# Nanobody substitutions against a colicin E5-related ribonuclease

The target was a bacterial colicin E5-related ribonuclease: MGGVTKRVTTQFEKKIEKQMGKRGWDKDSVNSTIESPHKTVSTRDTRWNSDGTRRDEPATAYIREDGHYVVRNDNDGTIVQISNLNKADWRSPFE

The starting nanobody, numbered sequentially along its chain, was: QVQLQESGGGLVQAGGSLRLSCAASGNVFSDDDMGWYRQAPGKEREFVAAIKGDDSTIYADSVKGRFTISRDNAKNTVYLQMNSLKPEDTAVYYCASETGGYWGQGTQVTVSS

The two are predicted to dock like this:
Amino acid sequence: MGGVTKRVTTQFEKKIEKQMGKRGWDKDSVNSTIESPHKTVSTRDTRWNSDGTRRDEPATAYIREDGHYVVRNDNDGTIVQISNLNKADWRSPFE
Amino acid sequence: QVQLQESGGGLVQAGGSLRLSCAASGNVFSDDDMGWYRQAPGKEREFVAAIKGDDSTIYADSVKGRFTISRDNAKNTVYLQMNSLKPEDTAVYYCASETGGYWGQGTQVTVSS
């Protein structure tokens, strides 16, 4: 039996819930990208804290074949960034 | 390739006002968390202000009540309105994205007495 490891539950930061429709994503497409990425890249969650300092937490970019991506904080499973599928001149930062 | 471009800096007398702009492009969007830093000669870069994706704002104590961060997502642009400027506000001002590694080239603000 492939072990069911404890996995961080995916959750969405408020801004991401607002952005998904405008950027061409929905929860299914985000989840599919995380479950079956073309590749992954280690990155950092550097969002601003309320005191003006920055987070510095491990995160993973889950990248599709077309270069579009989702970033998830590795510690708590929060989706913190999505690319814009509706941007015609999109250029992946993970090339 | 430039992802963030600051503009609106210049020379202004103490007590005056300036409005800085930060045009975002490429994979940087103004409805992400965005911020401003500044760096005076011989000093470390310091935090000035940030606006988060939920529109909450954060200010350094030295600028509270004088500076206002805002954005216009239709123009993919973030602004810093600077009022009641003081000589100690003299610095190069940098726009920053929540994603690390994205900085603008900076815009000089010089406040004379």

All structures and binding effects here are computational predictions, not experimental measurements.

## Around target Trp48 and the nearby strands

Given Ser97→Ile in CDR3, the binder was predicted to bind the target less well. Both residues hydrogen-bonded through their backbone to target Arg54, and the branched side chain added no contact. In CDR1, binder Asp31 lost its salt bridge to target Lys22, suggesting an indirect cost. The starting design remained the running best.

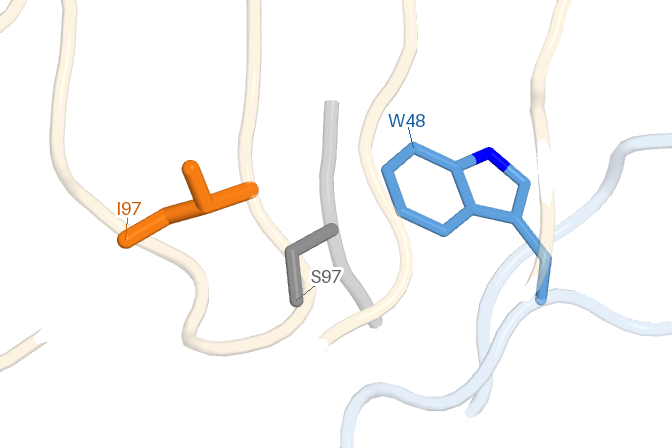
Ser97→Ile near target Trp48, with the old side chain gray, the new one orange and target residues blue. Dashes in these pictures mark polar contacts in a single prediction; only those that persist from model to model count as bonds in the text.

In essence, Asp33→Glu in CDR1 pushed predicted binding upward. Aspartate had packed against target Trp48 and formed a salt bridge with Lys15, but lay near the like-charged Glu13. Glutamate left both charged neighbours, lay against target Arg47 and Trp48, and hydrogen-bonded to the Trp48 backbone, a bond that binder Lys52 lost. The extra methylene probably brought the carboxylate to a more suitable partner. This design became the running best.

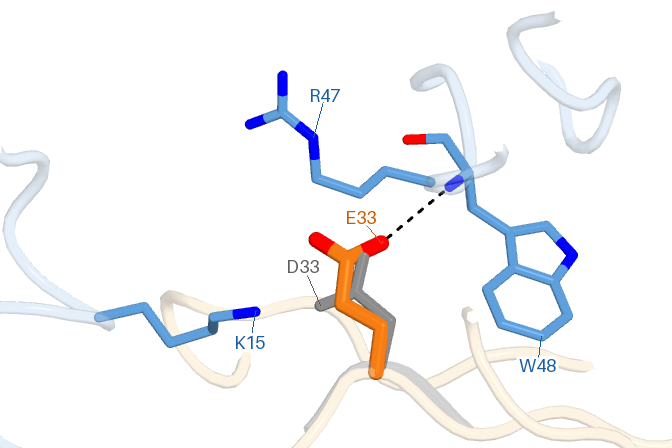
Asp33→Glu beside target Lys15, Arg47 and Trp48.

For this binder, Thr99→Ile in CDR3 greatly hindered predicted binding. Threonine's hydrogen bond to target Gln81 gave way to packing against Thr43, Val71, Val80 and Gln81, plus a backbone bond to Thr46. Meanwhile, binder Asn27 and Phe29 lost some of their packing. In this setting, the new nonpolar contacts apparently did not repay those losses, and Thr99 stayed.

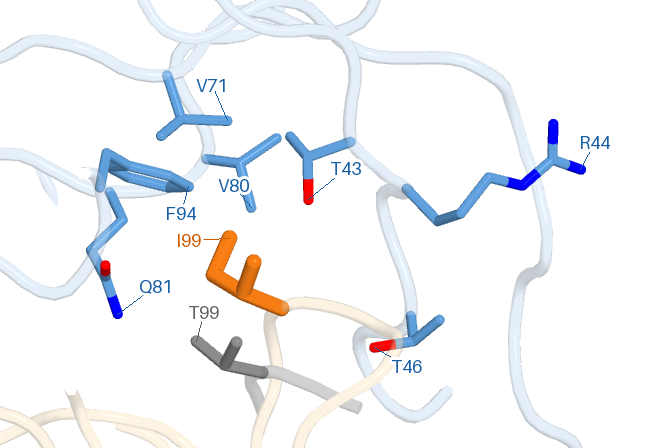
Thr99→Ile among target Thr43, Thr46, Val71, Val80 and Gln81.

## CDR1 and the ends of CDR3

With Gly26→Ala in CDR1, the binder was expected to bind far more weakly. Glycine had only grazed target Lys87 and Trp90, yet the variant yielded no reliable complex. Contacts did not explain this, although the loop may need a backbone shape that glycine adopts most easily.

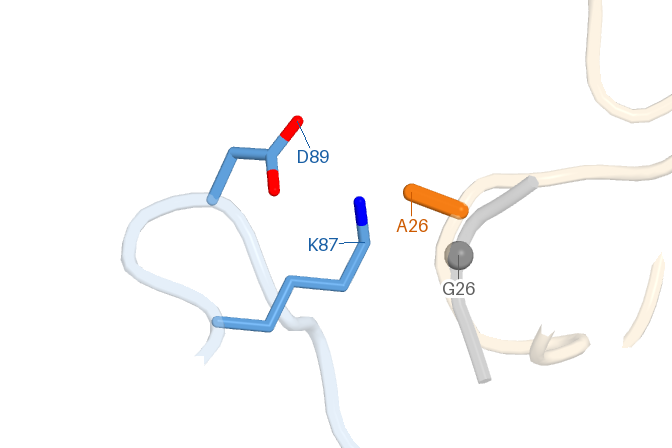
Gly26→Ala near target Lys87 and Asp89.

Asp32→Ile, also in CDR1, drove modelled binding sharply downward. Aspartate had hydrogen-bonded to target Gln19 and paired with Arg23, both helical residues. A hydrocarbon side chain could do neither, and the binder could no longer be placed with confidence. This version of the loop seemed to depend on those polar links.

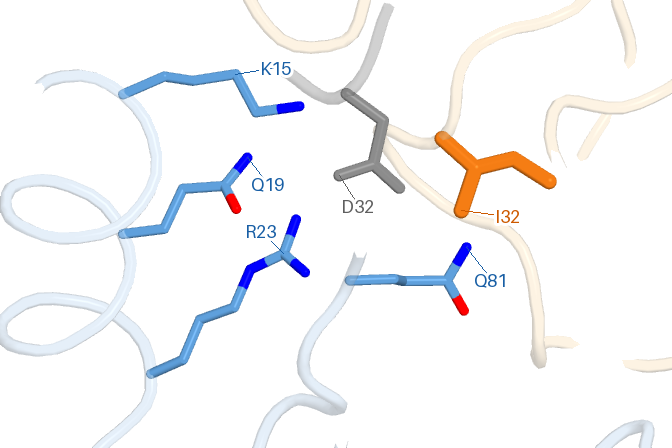
Asp32→Ile with target Lys15, Gln19, Arg23 and Gln81.

At the base of CDR3, Ala96→Trp severely hindered predicted binding. Alanine's methyl group had rested against target Trp48, which binder Tyr37, Phe47 and Ala50 also surrounded. No dependable binding mode emerged, plausibly because a second indole ring crowded the space the target's own ring occupied.

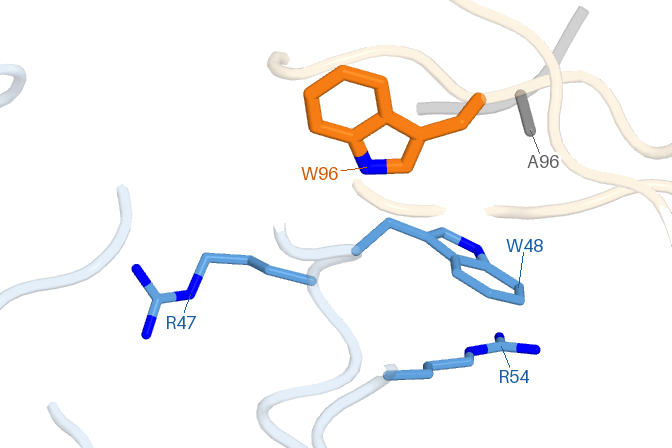
Ala96→Trp beside target Arg47, Trp48 and Arg54.

If given Asp31→Asn in CDR1, the binder was likely to bind much less well. Aspartate had formed salt bridges with target Lys22 and Arg23 and a backbone bond to Gln19. Asparagine, similar in size but neutral, merely brushed the helix, and binder Phe29 moved onto target Tyr69, Gln81 and Pro93. The negative charge probably held the loop in position.

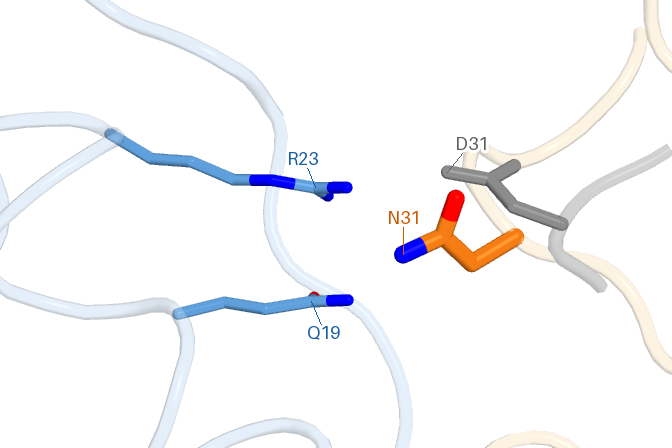
Asp31→Asn near target Gln19 and Arg23, with the old binder overlaid on the new pose.

Together, Gly26→Ser + Asp31→Trp + Gly100→Leu sent predicted binding steeply downward. The design had no credible bound arrangement. It removed the charge at binder position 31 and replaced two glycines, of which Gly100 in CDR3 had made a backbone bond to target Thr46. Any of these could have been responsible.

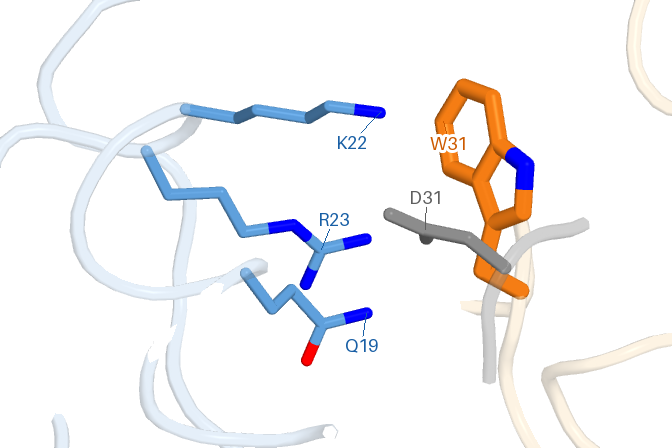
Asp31→Trp, one of the three substitutions, near target Gln19, Lys22 and Arg23.

For this binder, Phe29→Ala + Gly35→Pro + Ser97→Asp was computed to be very harmful, again leaving the complex uncertain. Alanine lacked the ring that had lain against target Arg23, Asn84, Lys87 and Trp90. Proline could have distorted the binder strand near target Trp48, while aspartate put a charge where serine's backbone had bonded to target Arg54. Their effects could not be separated, and the running best still carried only Asp33→Glu.

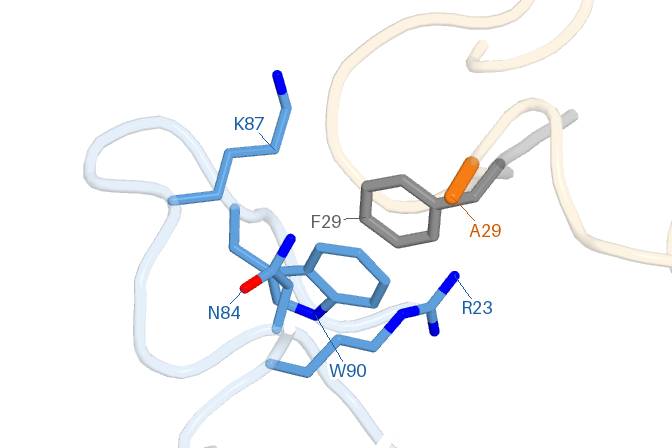
Phe29→Ala, one of the three substitutions, among target Arg23, Asn84, Lys87 and Trp90.

## The CDR3 backbone and its CDR1 neighbours

Given Glu98→Gly in CDR3, the binder was predicted to bind better. Glutamate had formed a salt bridge with target Lys15 and backbone bonds to Thr46 and Arg54. Glycine gave up the salt bridge but bonded main chain to main chain with target Thr46 and Arg47, while binder Asn27 and Phe29 gained contact with target Gln81. Removing the side chain probably let CDR3 settle closer to the target backbone. This design became the running best.

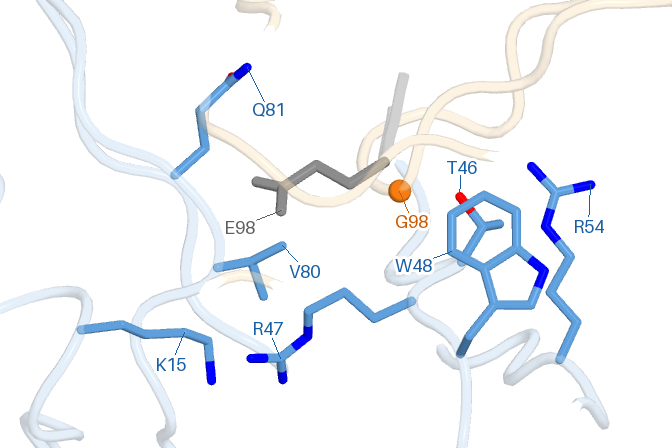
Glu98→Gly with target Lys15, Thr46, Arg47 and Arg54.

Overall, Ser30→Asp + Asp32→Ile + Thr99→Ile moved modelled binding upward. Serine had made no lasting contact, whereas Asp30 paired with target Arg23 and packed against Trp90. Ile32 traded aspartate's polar bonds, including its own Arg23 salt bridge, for packing on target Gln81. Ile99 kept threonine's contact with target Val71 and Val80 and added a backbone bond to Thr46. Binder Val28 also gained contacts with target Gln81 and Pro93.

Each isoleucine had fared badly alone, before Gly98 was present. Asp30 may have freed position 32 by taking over Arg23, and Gly98 may have changed how position 99 sat, but no single substitution could be credited. All three entered the running best.

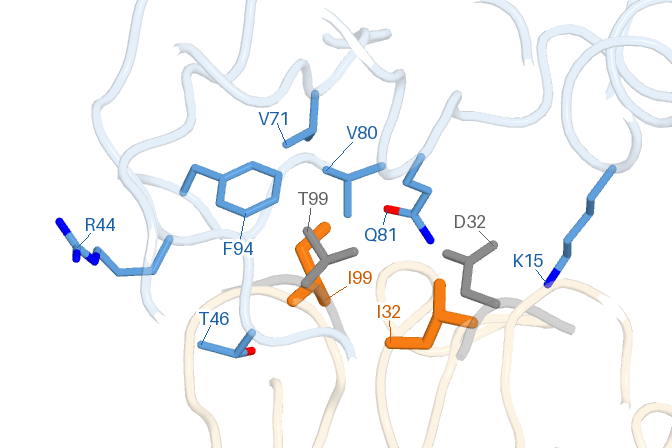
Thr99→Ile and Asp32→Ile with target Lys15, Thr46, Val71, Val80 and Gln81.

In this binder, Gly100→Tyr strongly hindered predicted binding. Tyrosine preserved glycine's main-chain bond with target Arg44 and added packing on Pro93 and Phe94. However, binder Val28 lost its bond to target Gln81, and Asp31 lost the salt bridge it now made with target Lys15. The ring may have displaced CDR1, since binder Val28 lay against the same target proline.

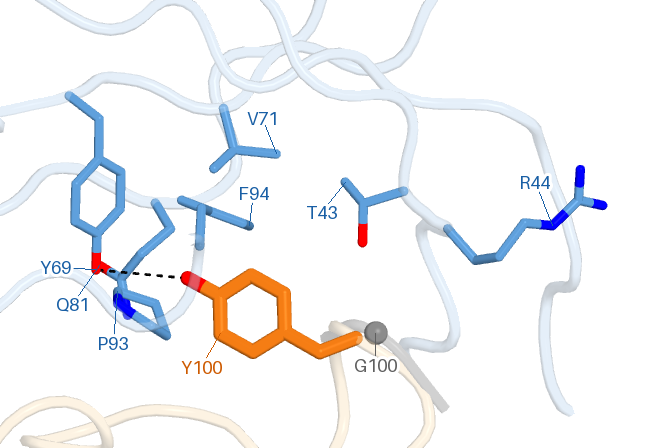
Gly100→Tyr near target Arg44, Gln81, Pro93 and Phe94.

## The target's helix, loops and strands

With Asp30→Lys + Asp31→Tyr + Tyr102→Met, the binder was expected to bind less well. Lys30 still touched target Trp90 and made a backbone bond to Gln81, but lacked the Arg23 salt bridge. Tyr31 made only glancing contacts in place of aspartate's bonds to target Lys15 and Gln19. Binder position 102 only skimmed target Arg54 before and after. Losing acidic residues opposite a basic helix was a plausible cause, though it was not isolated.

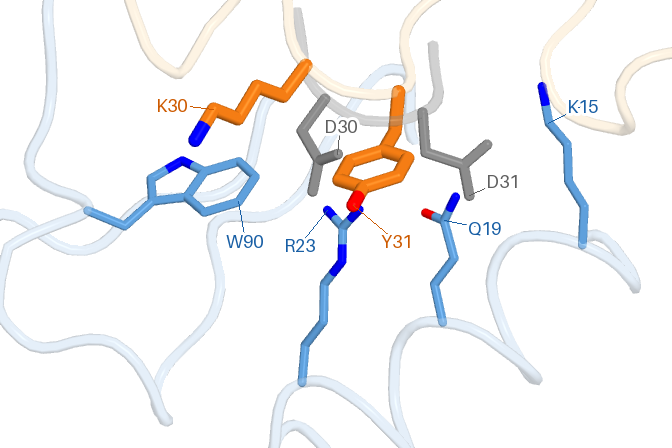
Asp30→Lys and Asp31→Tyr with target Lys15, Gln19, Arg23 and Trp90.

Ile58→Tyr in CDR2 pushed computed binding downward. Isoleucine had packed against target Ser50 and Gly52, whereas tyrosine touched only Ser50. The compact, branched side chain appeared to fit this loop better than a flat ring.

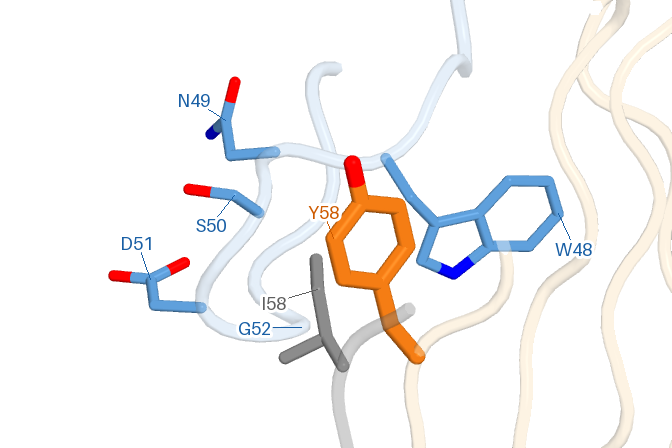
Ile58→Tyr beside the target loop from Trp48 to Gly52.

For this binder, Ile99→Arg greatly hindered predicted binding. Arginine retained the contacts with target Thr46, Val71 and Val80, reached Phe94 and hydrogen-bonded to Gln81. Yet binder Asp30 left target Trp90, and Asp31 exchanged target Lys15 for Arg23. The long, charged side chain may have gained its contacts at the expense of CDR1's fit.

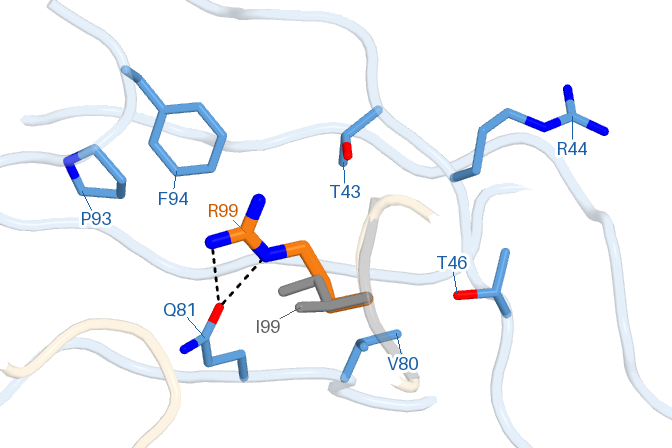
Ile99→Arg among target Thr46, Val80, Gln81 and Phe94.

Given Asp31→Phe + Ile58→Thr + Gly100→Asp, the binder was predicted to bind far worse, and no trustworthy complex was obtained. Phenylalanine could not pair with target Lys15, threonine offered less nonpolar surface to Ser50 and Gly52, and aspartate added charge where glycine had bonded to the Arg44 backbone. The individual costs remained unknown.

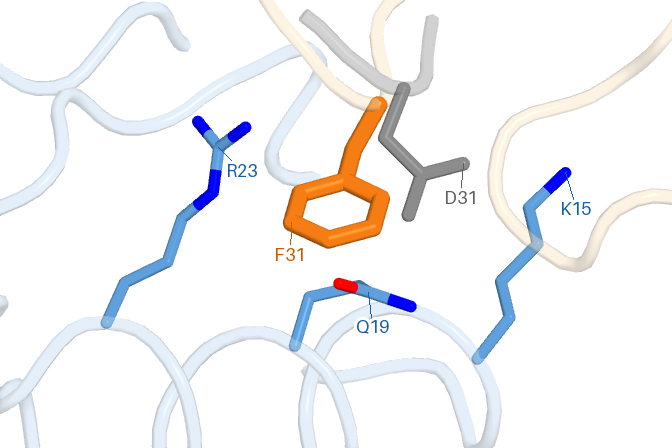
Asp31→Phe, one of the three substitutions, near target Lys15, Gln19 and Arg23.

## The interface as a whole

The best design carried Ser30→Asp + Asp32→Ile + Asp33→Glu + Glu98→Gly + Thr99→Ile. It was predicted to bind far better than the start, with a confidently modelled interface.

Its sequence was: QVQLQESGGGLVQAGGSLRLSCAASGNVFDDIEMGWYRQAPGKEREFVAAIKGDDSTIYADSVKGRFTISRDNAKNTVYLQMNSLKPEDTAVYYCASGIGGYWGQGTQVTVSS

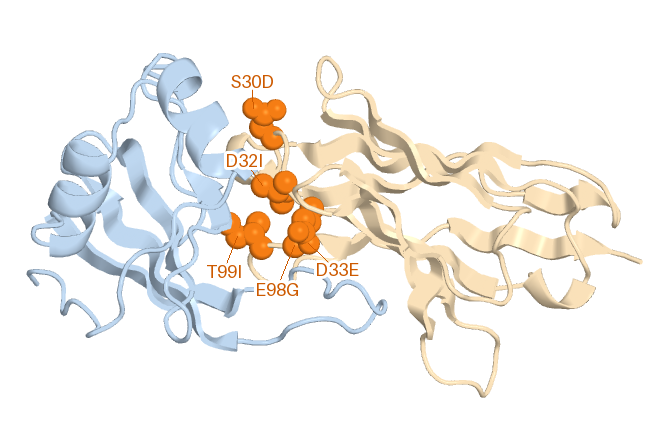
The final complex, with the target pale blue, the binder pale orange and the side chains that differ from the start as orange spheres.

The predictions favored enclosing target Trp48 with binder Tyr37, Phe47, Ala50 and a small residue at 96, while Glu33 and Lys52 bonded to its backbone. Ile58 suited the adjoining target loop. Along target Arg44, Thr46 and Arg47, they favored CDR3 backbone bonding, with serine at 97 and glycine at 98 and 100. Opposite the basic helix, they favored acidic side chains, with binder Asp30 meeting target Arg23 and Asp31 meeting Lys15.

Isoleucines at binder positions 32 and 99, against target Gln81 and Val71/Val80, were favored only alongside Asp30 and Gly98. The predictions argued against replacing binder Gly26, neutralizing Asp31, placing large rings at 58, 96 or 100, or putting arginine at 99. Extra local contacts repeatedly failed to help when CDR1 lost contacts of its own.